Scientist: The target is the bacterial DsrE family protein, tRNA 2-thiouridine synthesizing protein D: MERAVVIINEAPSSMRAWNGFRLSGALIGADTKAEVFLLNDGAFCALKGQTTPDEISGQNTGAKIKELLGLGARIRLCTQCAQTRGITEGMVVEGVEWVSMVDLAKSIRESNKVVSF

The starting minibinder is: SYKRELRRLLREFLRAREKGLKTPGGKRVAQRVIDFLIQPLGEGVLSKEASRKAKRIAYLLSEIITVPAMSPEEVDAFAQEAKDLMEEILAL

Structure prediction before any mutation:
């Protein structure tokens, strides 16, 4: 089965981050396993309790992460990136995995495709 | 049962499609379908084939709910594929 790594560097306010999550959904919908890595400001995408105005509610990355987790995606948060941003485990959507750069390297070596947003 | 609830949701979905899936009511129905499809299930509740279809449906409906610039033609194409896939699951 094909596996893809999707790296997301940008904050929840960025359409690039949002499109990274959308691509992950499209991959899963096309029978491809998706591993999403949240690096740098992408760490903020994992925060639970996000509320967005109704007009832009489709860009709630926390809700999108929950959806992707329910579809079998792995959502993997760089521990150092989160810690340097003051993000603690209780602040993050349940089911998100706390990982290291070593874990990303392993996933890249074991995947068929890598894309970065 | 899983199929009984999915059959009920399909009927709701078809009614919502007639009224407009991009309306708030249409989006709520589509979200209910997504929520049903992503719920945790026990091992063996769905075949691999049914599971693949469910994931595809969830993707299609999530795009309808969240992508503001979808044309009516794109919405209709996604809705039609979602309908067909729900019917395929029910037929398994």
């Amino acid at each position: 089965m094909e596996r893809a790594v999707v790296i997301i560097n940008e904050a929840p306010s960025s359409m690039r981050a949002w499109n990274g999550f959308r691509l992950s959904g499209a991959l899963i919908g096309a029978d491809t396993k998706a591993e999403v890595f949240l690096l740098n400001d992408g760490a903020f995408c994992a925060l639970k309790g996000q509320t967005t105005p109704d007009e832009i509610s489709g860009q709630n990355t926390g809700a999108k992460i929950k959806e992707l987790l329910g579809l079998g995606a792995r959502i993997r948060l760089c521990t150092q990136c989160a810690q340097t941003r003051g993000i603690t485990e209780g602040m993050v959507v349940e089911g998100v995995e706390w990982v290291s750069m070593v874990d990303l390297a392993k996933s890249i070596r074991e995947s068929n495709k890598v894309v970065s947003f | 049962s899983y199929k009984r609830e999915l059959r009920r949701l399909l009927r709701e979905f078809l009614r919502a499609r007639e009224k407009g899936l991009k309306t708030p009511g249409g989006k709520r129905v589509a979200q209910r379908v997504i929520d049903f499809l992503i719920q945790p299930l026990g091992e063996g509740v769905l075949s691999k084939e049914a599971s693949r279809k469910a994931k595809r449906i969830a993707y299609l409906l999530s795009e309808i709910i969240t992508v503001p610039a979808m044309s009516p033609e794109e919405v209709d194409a996604f809705a039609q594929e979602a309908k067909d896939l729900m019917e395929e699951i029910l037929a398994l």

Colleague: The structures and effects we discuss come from a structural model, so they are predictions that no measurement has verified.

Scientist: The first round is Ile34Leu, in the binder's second helix, where isoleucine only grazes the target's Glu67. True or false: this costs some binding.

Colleague: False; it is predicted to gain binding, and becomes the baseline. Leu34 rests against Glu67. Leucine branches farther from the backbone, which may help it reach the glutamate's carbon stem.

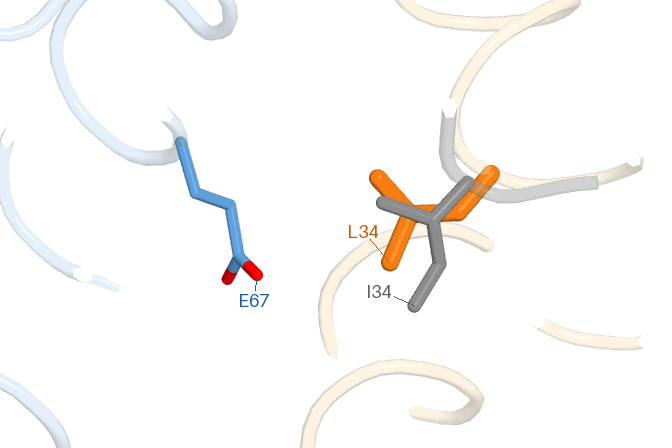
Ile34Leu beside the target's Glu67, with the old side chain gray, the new one orange and target residues blue. Dashes in these pictures mark polar contacts in a single prediction; the text follows the consensus of the predictions, so the two can differ.

Scientist: Next is Arg52Gln/Lys55Ala/Ala58Val, in the third helix. The old residues touch the target's Asp31, Ile28 and Leu71, respectively. I need something at least as good as the baseline. Does this clear the bar?

Colleague: No, it is predicted to fall short. Gln52 still meets Asp31, but Ala55 hardly reaches Ile28. Val58 lies against Glu67 and Leu71, while the binder's Ile38 trades Leu71 for Glu67. Lost positive charge or crowding could be responsible.

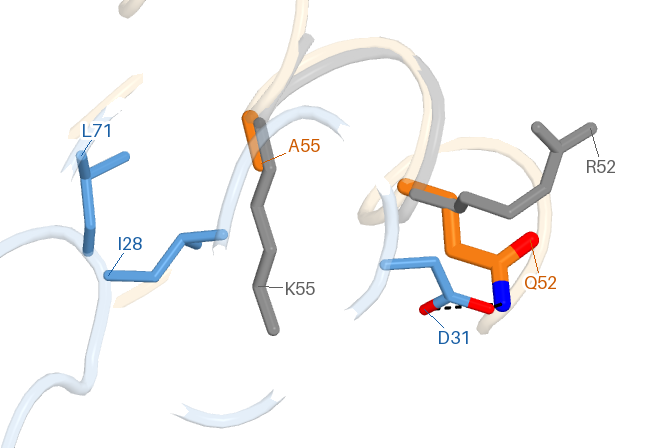
Arg52Gln and Lys55Ala with the target's Ile28, Asp31 and Leu71.

Scientist: Glu43, in the second helix, has no stable contact with the target. Does binding get worse or better with Glu43Ala?

Colleague: Most likely neither. Alanine makes no lasting contact either, so the charge seems dispensable. The baseline keeps glutamate.

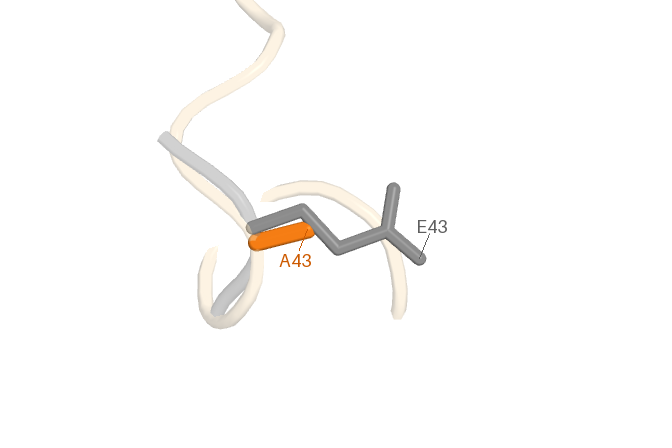
Glu43Ala, with no target residue near enough to show.

Scientist: Arg56, in the third helix, lies against the target's Gly29. Would you expect Arg56Ser to destabilise the complex?

Colleague: Yes, likely by a lot. Ser56 hydrogen-bonds to the Gly29 backbone, but the binder's Thr66 loses contact with the target's Trp18. Glycine leaves an exposed patch of backbone, which a long arginine probably covers much better than serine.

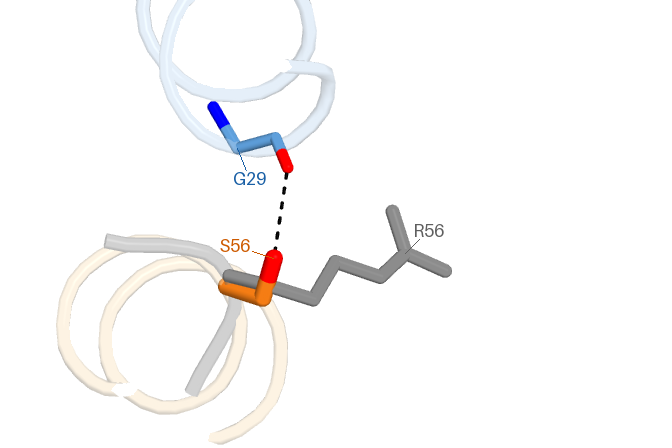
Arg56Ser beside the target's Gly29.

Scientist: Its neighbour Lys55 leans on the target's Ile28. How does Lys55Arg affect recognition?

Colleague: Predicted recognition looks essentially the same, so lysine stays. Arg55 keeps the Ile28 contact and adds a salt bridge to the target's Asp31. Exposed ion pairs compete with water, which may be why this one adds nothing evident.

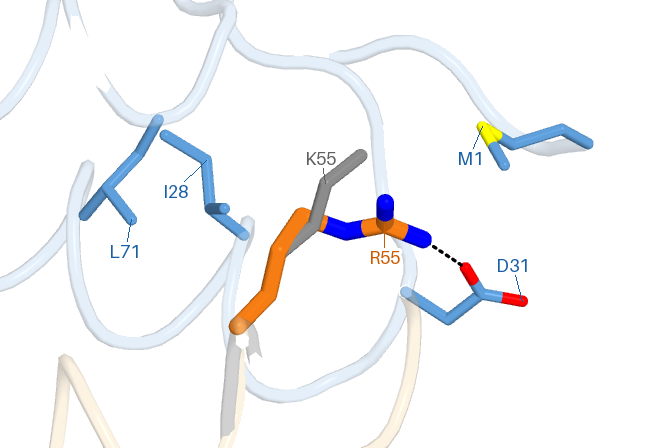
Lys55Arg with the target's Met1, Ile28, Asp31 and Leu71.

Scientist: Now Leu34His/Ser62Gln/Thr66Leu. Leu34 touches the target's Glu67, Ser62 hydrogen-bonds to its Lys64 and Glu67, and Thr66 touches its Trp18. True or false: binding is lost.

Colleague: True, the predicted loss is large. The model finds no reliable placement for the binder, so new contacts can't be read. Disturbing serine's hydrogen bonds is one possible cause among three simultaneous substitutions.

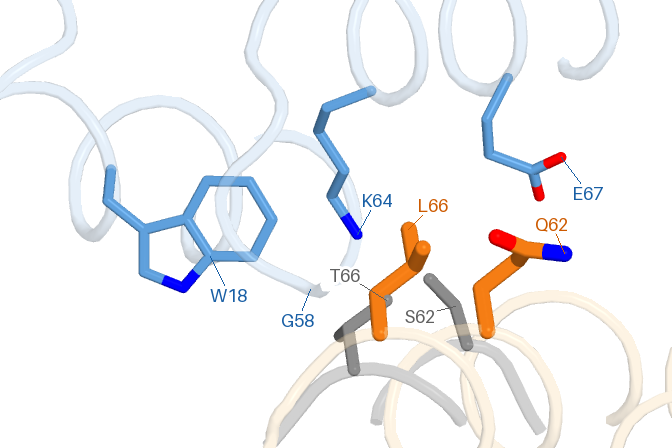
Thr66Leu and Ser62Gln with the target's Trp18, Gly58, Lys64 and Glu67.

Scientist: Take Leu41Met/Arg52Tyr/Glu63Ser. Leu41, in the second helix, brushes the target's Gly70 and Leu71. In the third, Arg52 touches its Asp31 and Glu63 forms a salt bridge with its Arg22. Does this at least match the baseline?

Colleague: No, it is predicted to fall far below, with no dependable binding arrangement. It removes charges facing opposite charges on the target, which plausibly hurts.

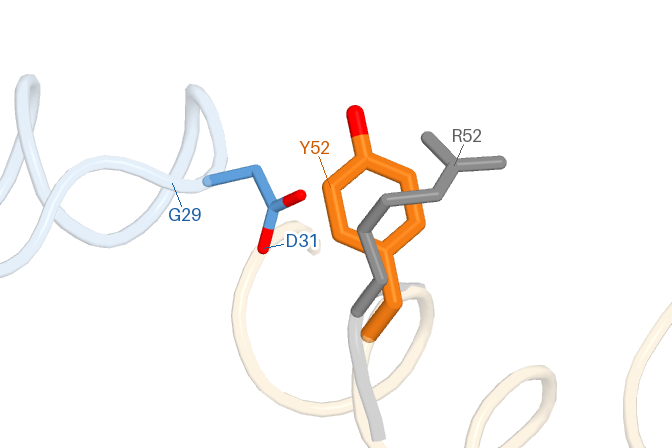
Arg52Tyr near the target's Gly29 and Asp31.

Scientist: Leu41Met/Arg52Tyr/Ser62Thr repeats two of those substitutions, leaves Glu63 alone and changes the serine bonded to the target's Lys64 and Glu67. Worse or better?

Colleague: Much worse, most likely, and again the docking is uncertain. Suspicion falls on the shared pair, although threonine's extra methyl group could also crowd the serine's site.

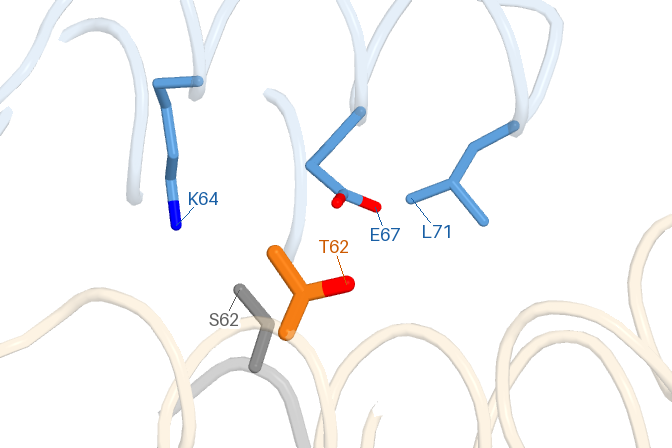
Ser62Thr with the target's Lys64, Glu67 and Leu71.

Scientist: What about Leu34Trp/Arg56Phe/Ala58Ser? The current residues sit against the target's Glu67, Gly29 and Leu71, respectively. Would that destabilise the complex?

Colleague: Yes, the model suggests severely, and settles on no convincing arrangement. Two rigid aromatics may fit poorly, and serine puts a polar group beside a hydrophobic leucine. Their effects can't be separated.

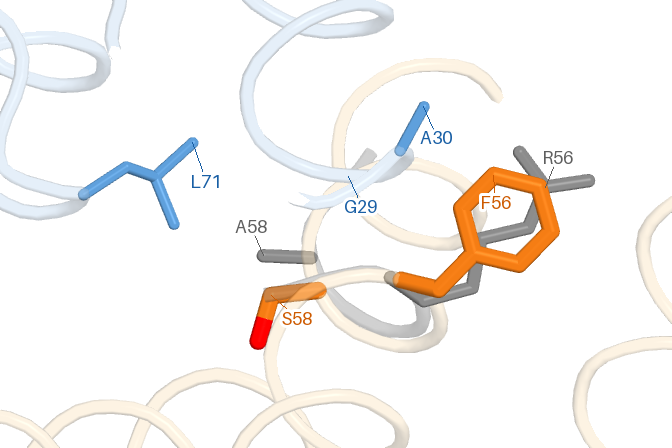
Arg56Phe and Ala58Ser with the target's Gly29, Ala30 and Leu71.

Scientist: Help me understand recognition with Pro40Ala/Leu46Met/Arg52Lys. Pro40, in the second helix, and Leu46, in the following loop, make no persistent target contact. Arg52 touches the target's Asp31.

Colleague: Predicted recognition improves, and all three enter the baseline. Lys52 keeps the Asp31 contact and forms a salt bridge with it, while Ala40 and Met46 stay off the target. The bridge may help, but so may replacing a proline within a helix.

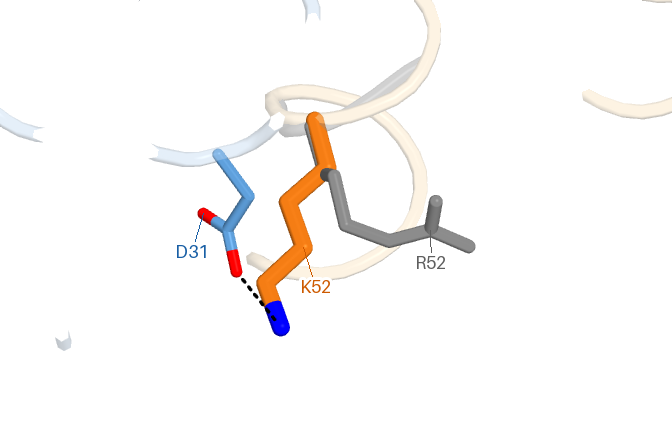
Arg52Lys beside the target's Asp31.

Scientist: Then Ile38Phe/Lys55Gln/Glu63Lys. Ile38, in the second helix, nestles against the target's Glu67, Gly70 and Leu71. Lys55 touches its Ile28, and Glu63 pairs with its Arg22. True or false: this costs binding.

Colleague: True, and heavily, by prediction. No trustworthy placement emerges. Lysine at 63 would face a like charge in Arg22, and phenylalanine may be too bulky at 38, but neither is tested alone.

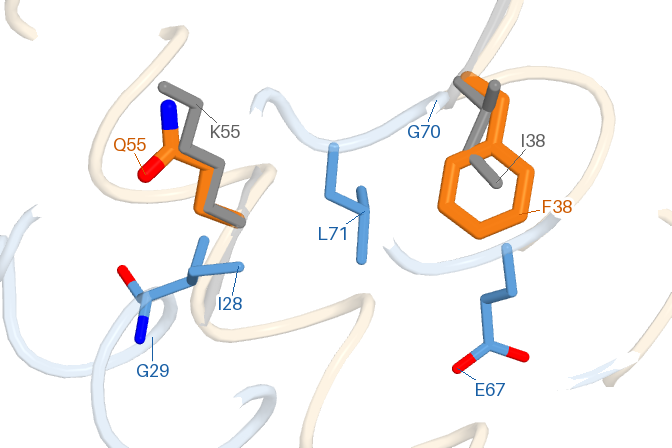
Ile38Phe and Lys55Gln, overlaid on the earlier design's pose, with the target's Ile28, Gly29, Glu67, Gly70 and Leu71.

Scientist: Glu12, in the first helix, has no regular partner on the target. Is Glu12Gln at least as good as the baseline?

Colleague: Yes, it is predicted to roughly match it, though it isn't carried forward. Glutamine also stays clear of the target, so this charge probably matters little.

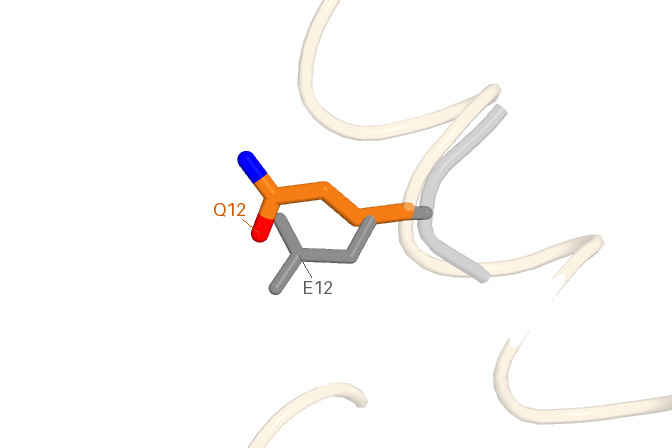
Glu12Gln, with no target residue within drawing range.

Scientist: Consider Lys52His/Arg56Gln/Tyr59Leu, all in the third helix. Lys52 pairs with the target's Asp31, Arg56 covers its Gly29, and Tyr59 lies over its Gly25 and Ala26. Does binding get worse or better?

Colleague: Far worse, most likely. His52 loses the salt bridge and only skims Gly29 and Asp31, Gln56 scarcely reaches Gly29, and Leu59 keeps just Ala26. These small target residues seem to need long or broad side chains covering them.

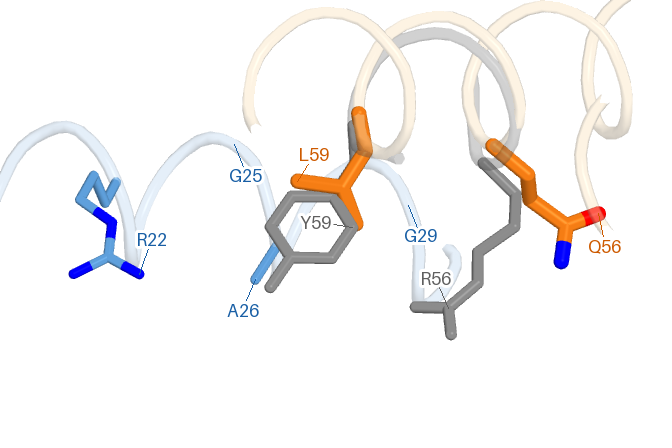
Tyr59Leu and Arg56Gln with the target's Arg22, Gly25, Ala26 and Gly29.

Scientist: Glu43Ala comes up again, on the current baseline, where Glu43 still lacks a stable target contact. Would it destabilise the complex?

Colleague: No, stability likely stays the same. Ala43 again finds no partner, and the baseline is unchanged.

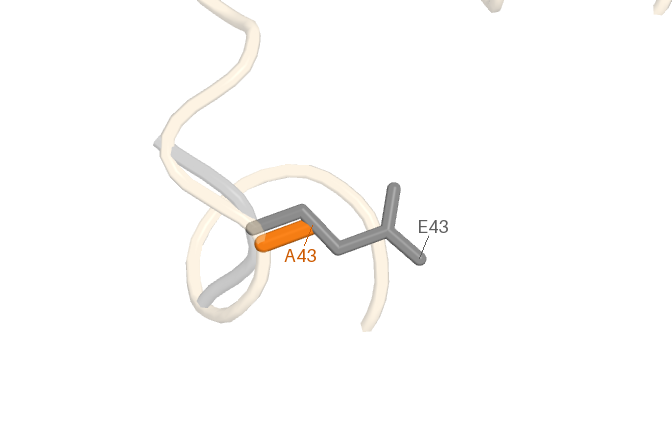
Glu43Ala, with no target residue close enough to appear.

Scientist: How does recognition respond to Lys55Glu/Arg56His/Tyr59Leu? Those residues currently cover the target's Ile28, Gly29, and Gly25 with Ala26.

Colleague: Predicted recognition suffers greatly, and the binder has no clear position. Glutamate at 55 may repel the target's nearby Asp31, while losing arginine and tyrosine probably uncovers the glycine-rich patch.

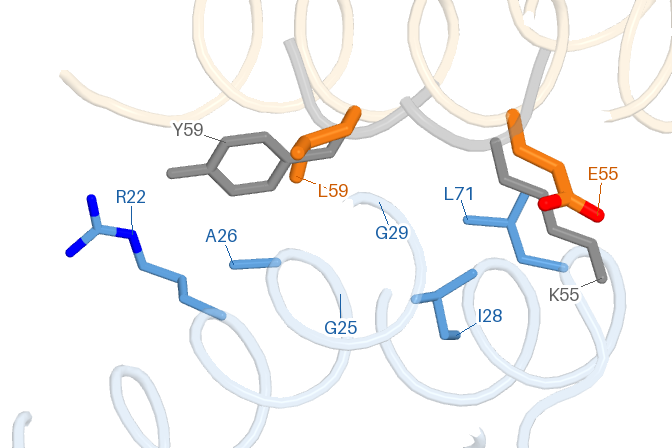
Tyr59Leu and Lys55Glu with the target's Arg22, Gly25, Ala26, Ile28, Gly29 and Leu71.

Scientist: Now Glu43Ala/Ala58Gly/Val67Thr. Glu43 has no steady partner, Ala58 touches the target's Leu71, and the binder's Val67, in a loop, grazes the target's Arg22. True or false: some binding is lost.

Colleague: False; the model predicts a gain, and all three join the baseline. Ala43 remains out of contact, Gly58 only brushes Leu71, and Thr67 still grazes Arg22. The binder's Leu34 settles against the target's Glu67. Glu43Ala was neutral alone, which points toward the other two. Perhaps glycine allows a closer fit, but the contacts offer no clear explanation.

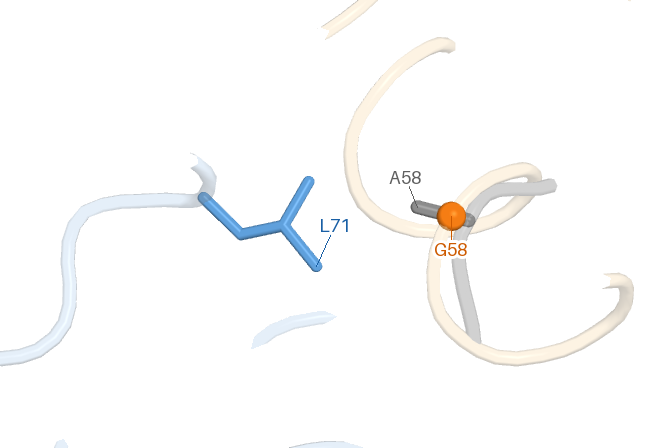
Ala58Gly beside the target's Leu71.

Scientist: Arg56Val changes the residue covering the target's Gly29. Does that reach the baseline's standard?

Colleague: No, it is predicted to fall far short. Val56 still touches Gly29, so the contacts alone don't explain it. Since serine also fared badly, arginine's length or charge probably matters, as may its greater preference for helices.

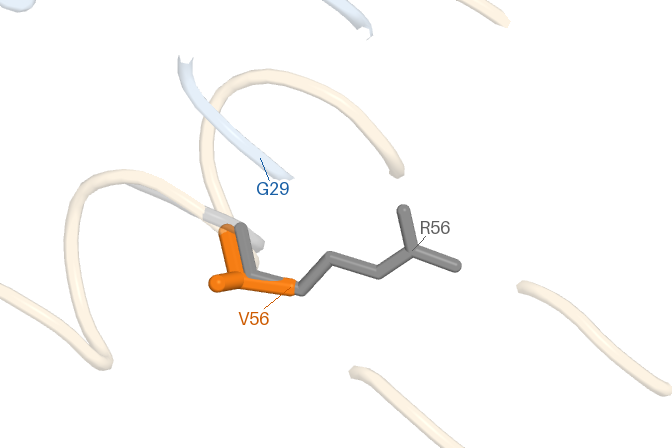
Arg56Val beside the target's Gly29.

Scientist: Leu34 rests on the target's Glu67. Is binding worse or better with Leu34Phe?

Colleague: Worse, most likely. Phe34 touches both Glu67 and Leu71, but the binder's Ile38 loses its Glu67 contact. The ring may gain its extra reach by displacing a well-fitted neighbour.

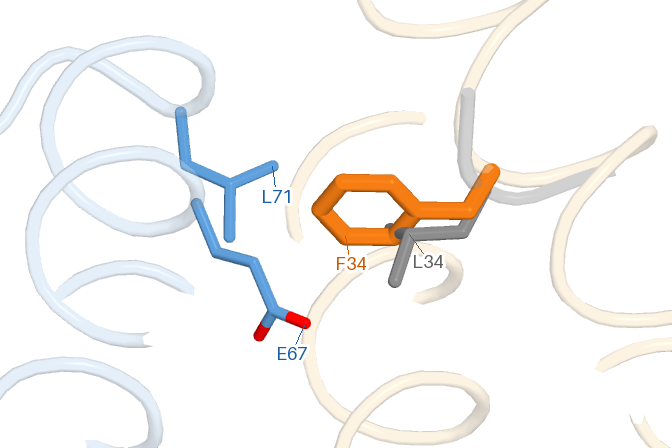
Leu34Phe with the target's Glu67 and Leu71.

Scientist: Ser62 hydrogen-bonds to the target's Lys64 and Glu67. Would you expect Ser62Lys to destabilise the complex?

Colleague: Yes, the predicted destabilisation is large. Lys62 lies against Glu67 and forms a salt bridge with it, but both of serine's hydrogen bonds go. A compact hydroxyl can serve both oppositely charged partners, whereas lysine is bulky and probably repels Lys64.

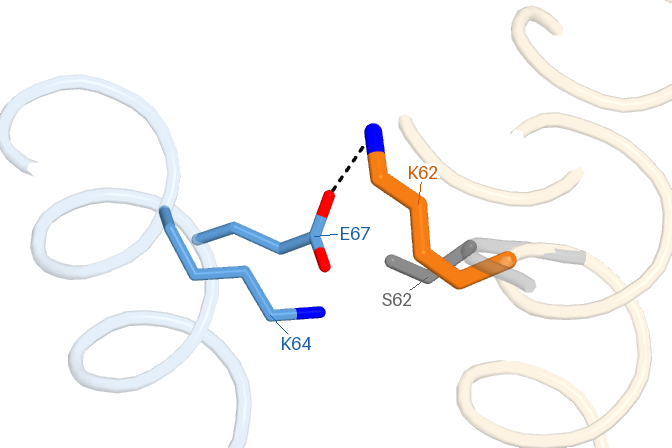
Ser62Lys with the target's Lys64 and Glu67.

Scientist: Which design comes out best overall?

Colleague: The one carrying Ile34Leu/Pro40Ala/Glu43Ala/Leu46Met/Arg52Lys/Ala58Gly/Val67Thr. It is predicted to bind far better than the start, with a confidently modelled interface. Its sequence is: SYKRELRRLLREFLRAREKGLKTPGGKRVAQRVLDFLIQALGAGVMSKEASKKAKRIGYLLSEIITTPAMSPEEVDAFAQEAKDLMEEILAL

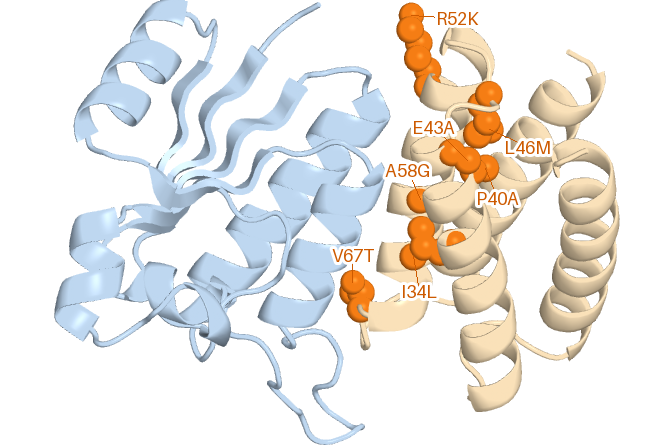
The whole final complex, with the target pale blue, the binder pale orange and side chains that differ from the start as orange spheres.

Scientist: So what does this target want from a binder?

Colleague: The predictions favor two helices sharing the interface. The binder's second helix supplies medium-sized aliphatic side chains, Leu34, Ile38 and Leu41, against the patch formed by the target's Glu67, Gly70 and Leu71.

Along the third helix, they favor Lys52 opposite the target's Asp31, lysine or arginine at 55 over its Ile28, and the long Arg56 over its Gly29. Tyr59 spreads a broad ring across the target's Gly25 and Ala26, the small Ser62 bonds to its Lys64 and Glu67, Glu63 pairs with its Arg22, and Thr66 meets its Gly58. The binder's own position 58 seems best kept small. The cases for Arg56 and Ser62 are the clearest, because single substitutions test them; most other preferences rest on combined changes.

The predictions argue against shortening Arg56, putting lysine at 62 or an aromatic at 34, and probably against placing like charges opposite the target's Arg22 or Asp31. Removing the charge at binder positions 12 or 43 makes little difference. A new salt bridge or hydrogen bond is no guarantee of better predicted binding, especially when it costs an existing fit.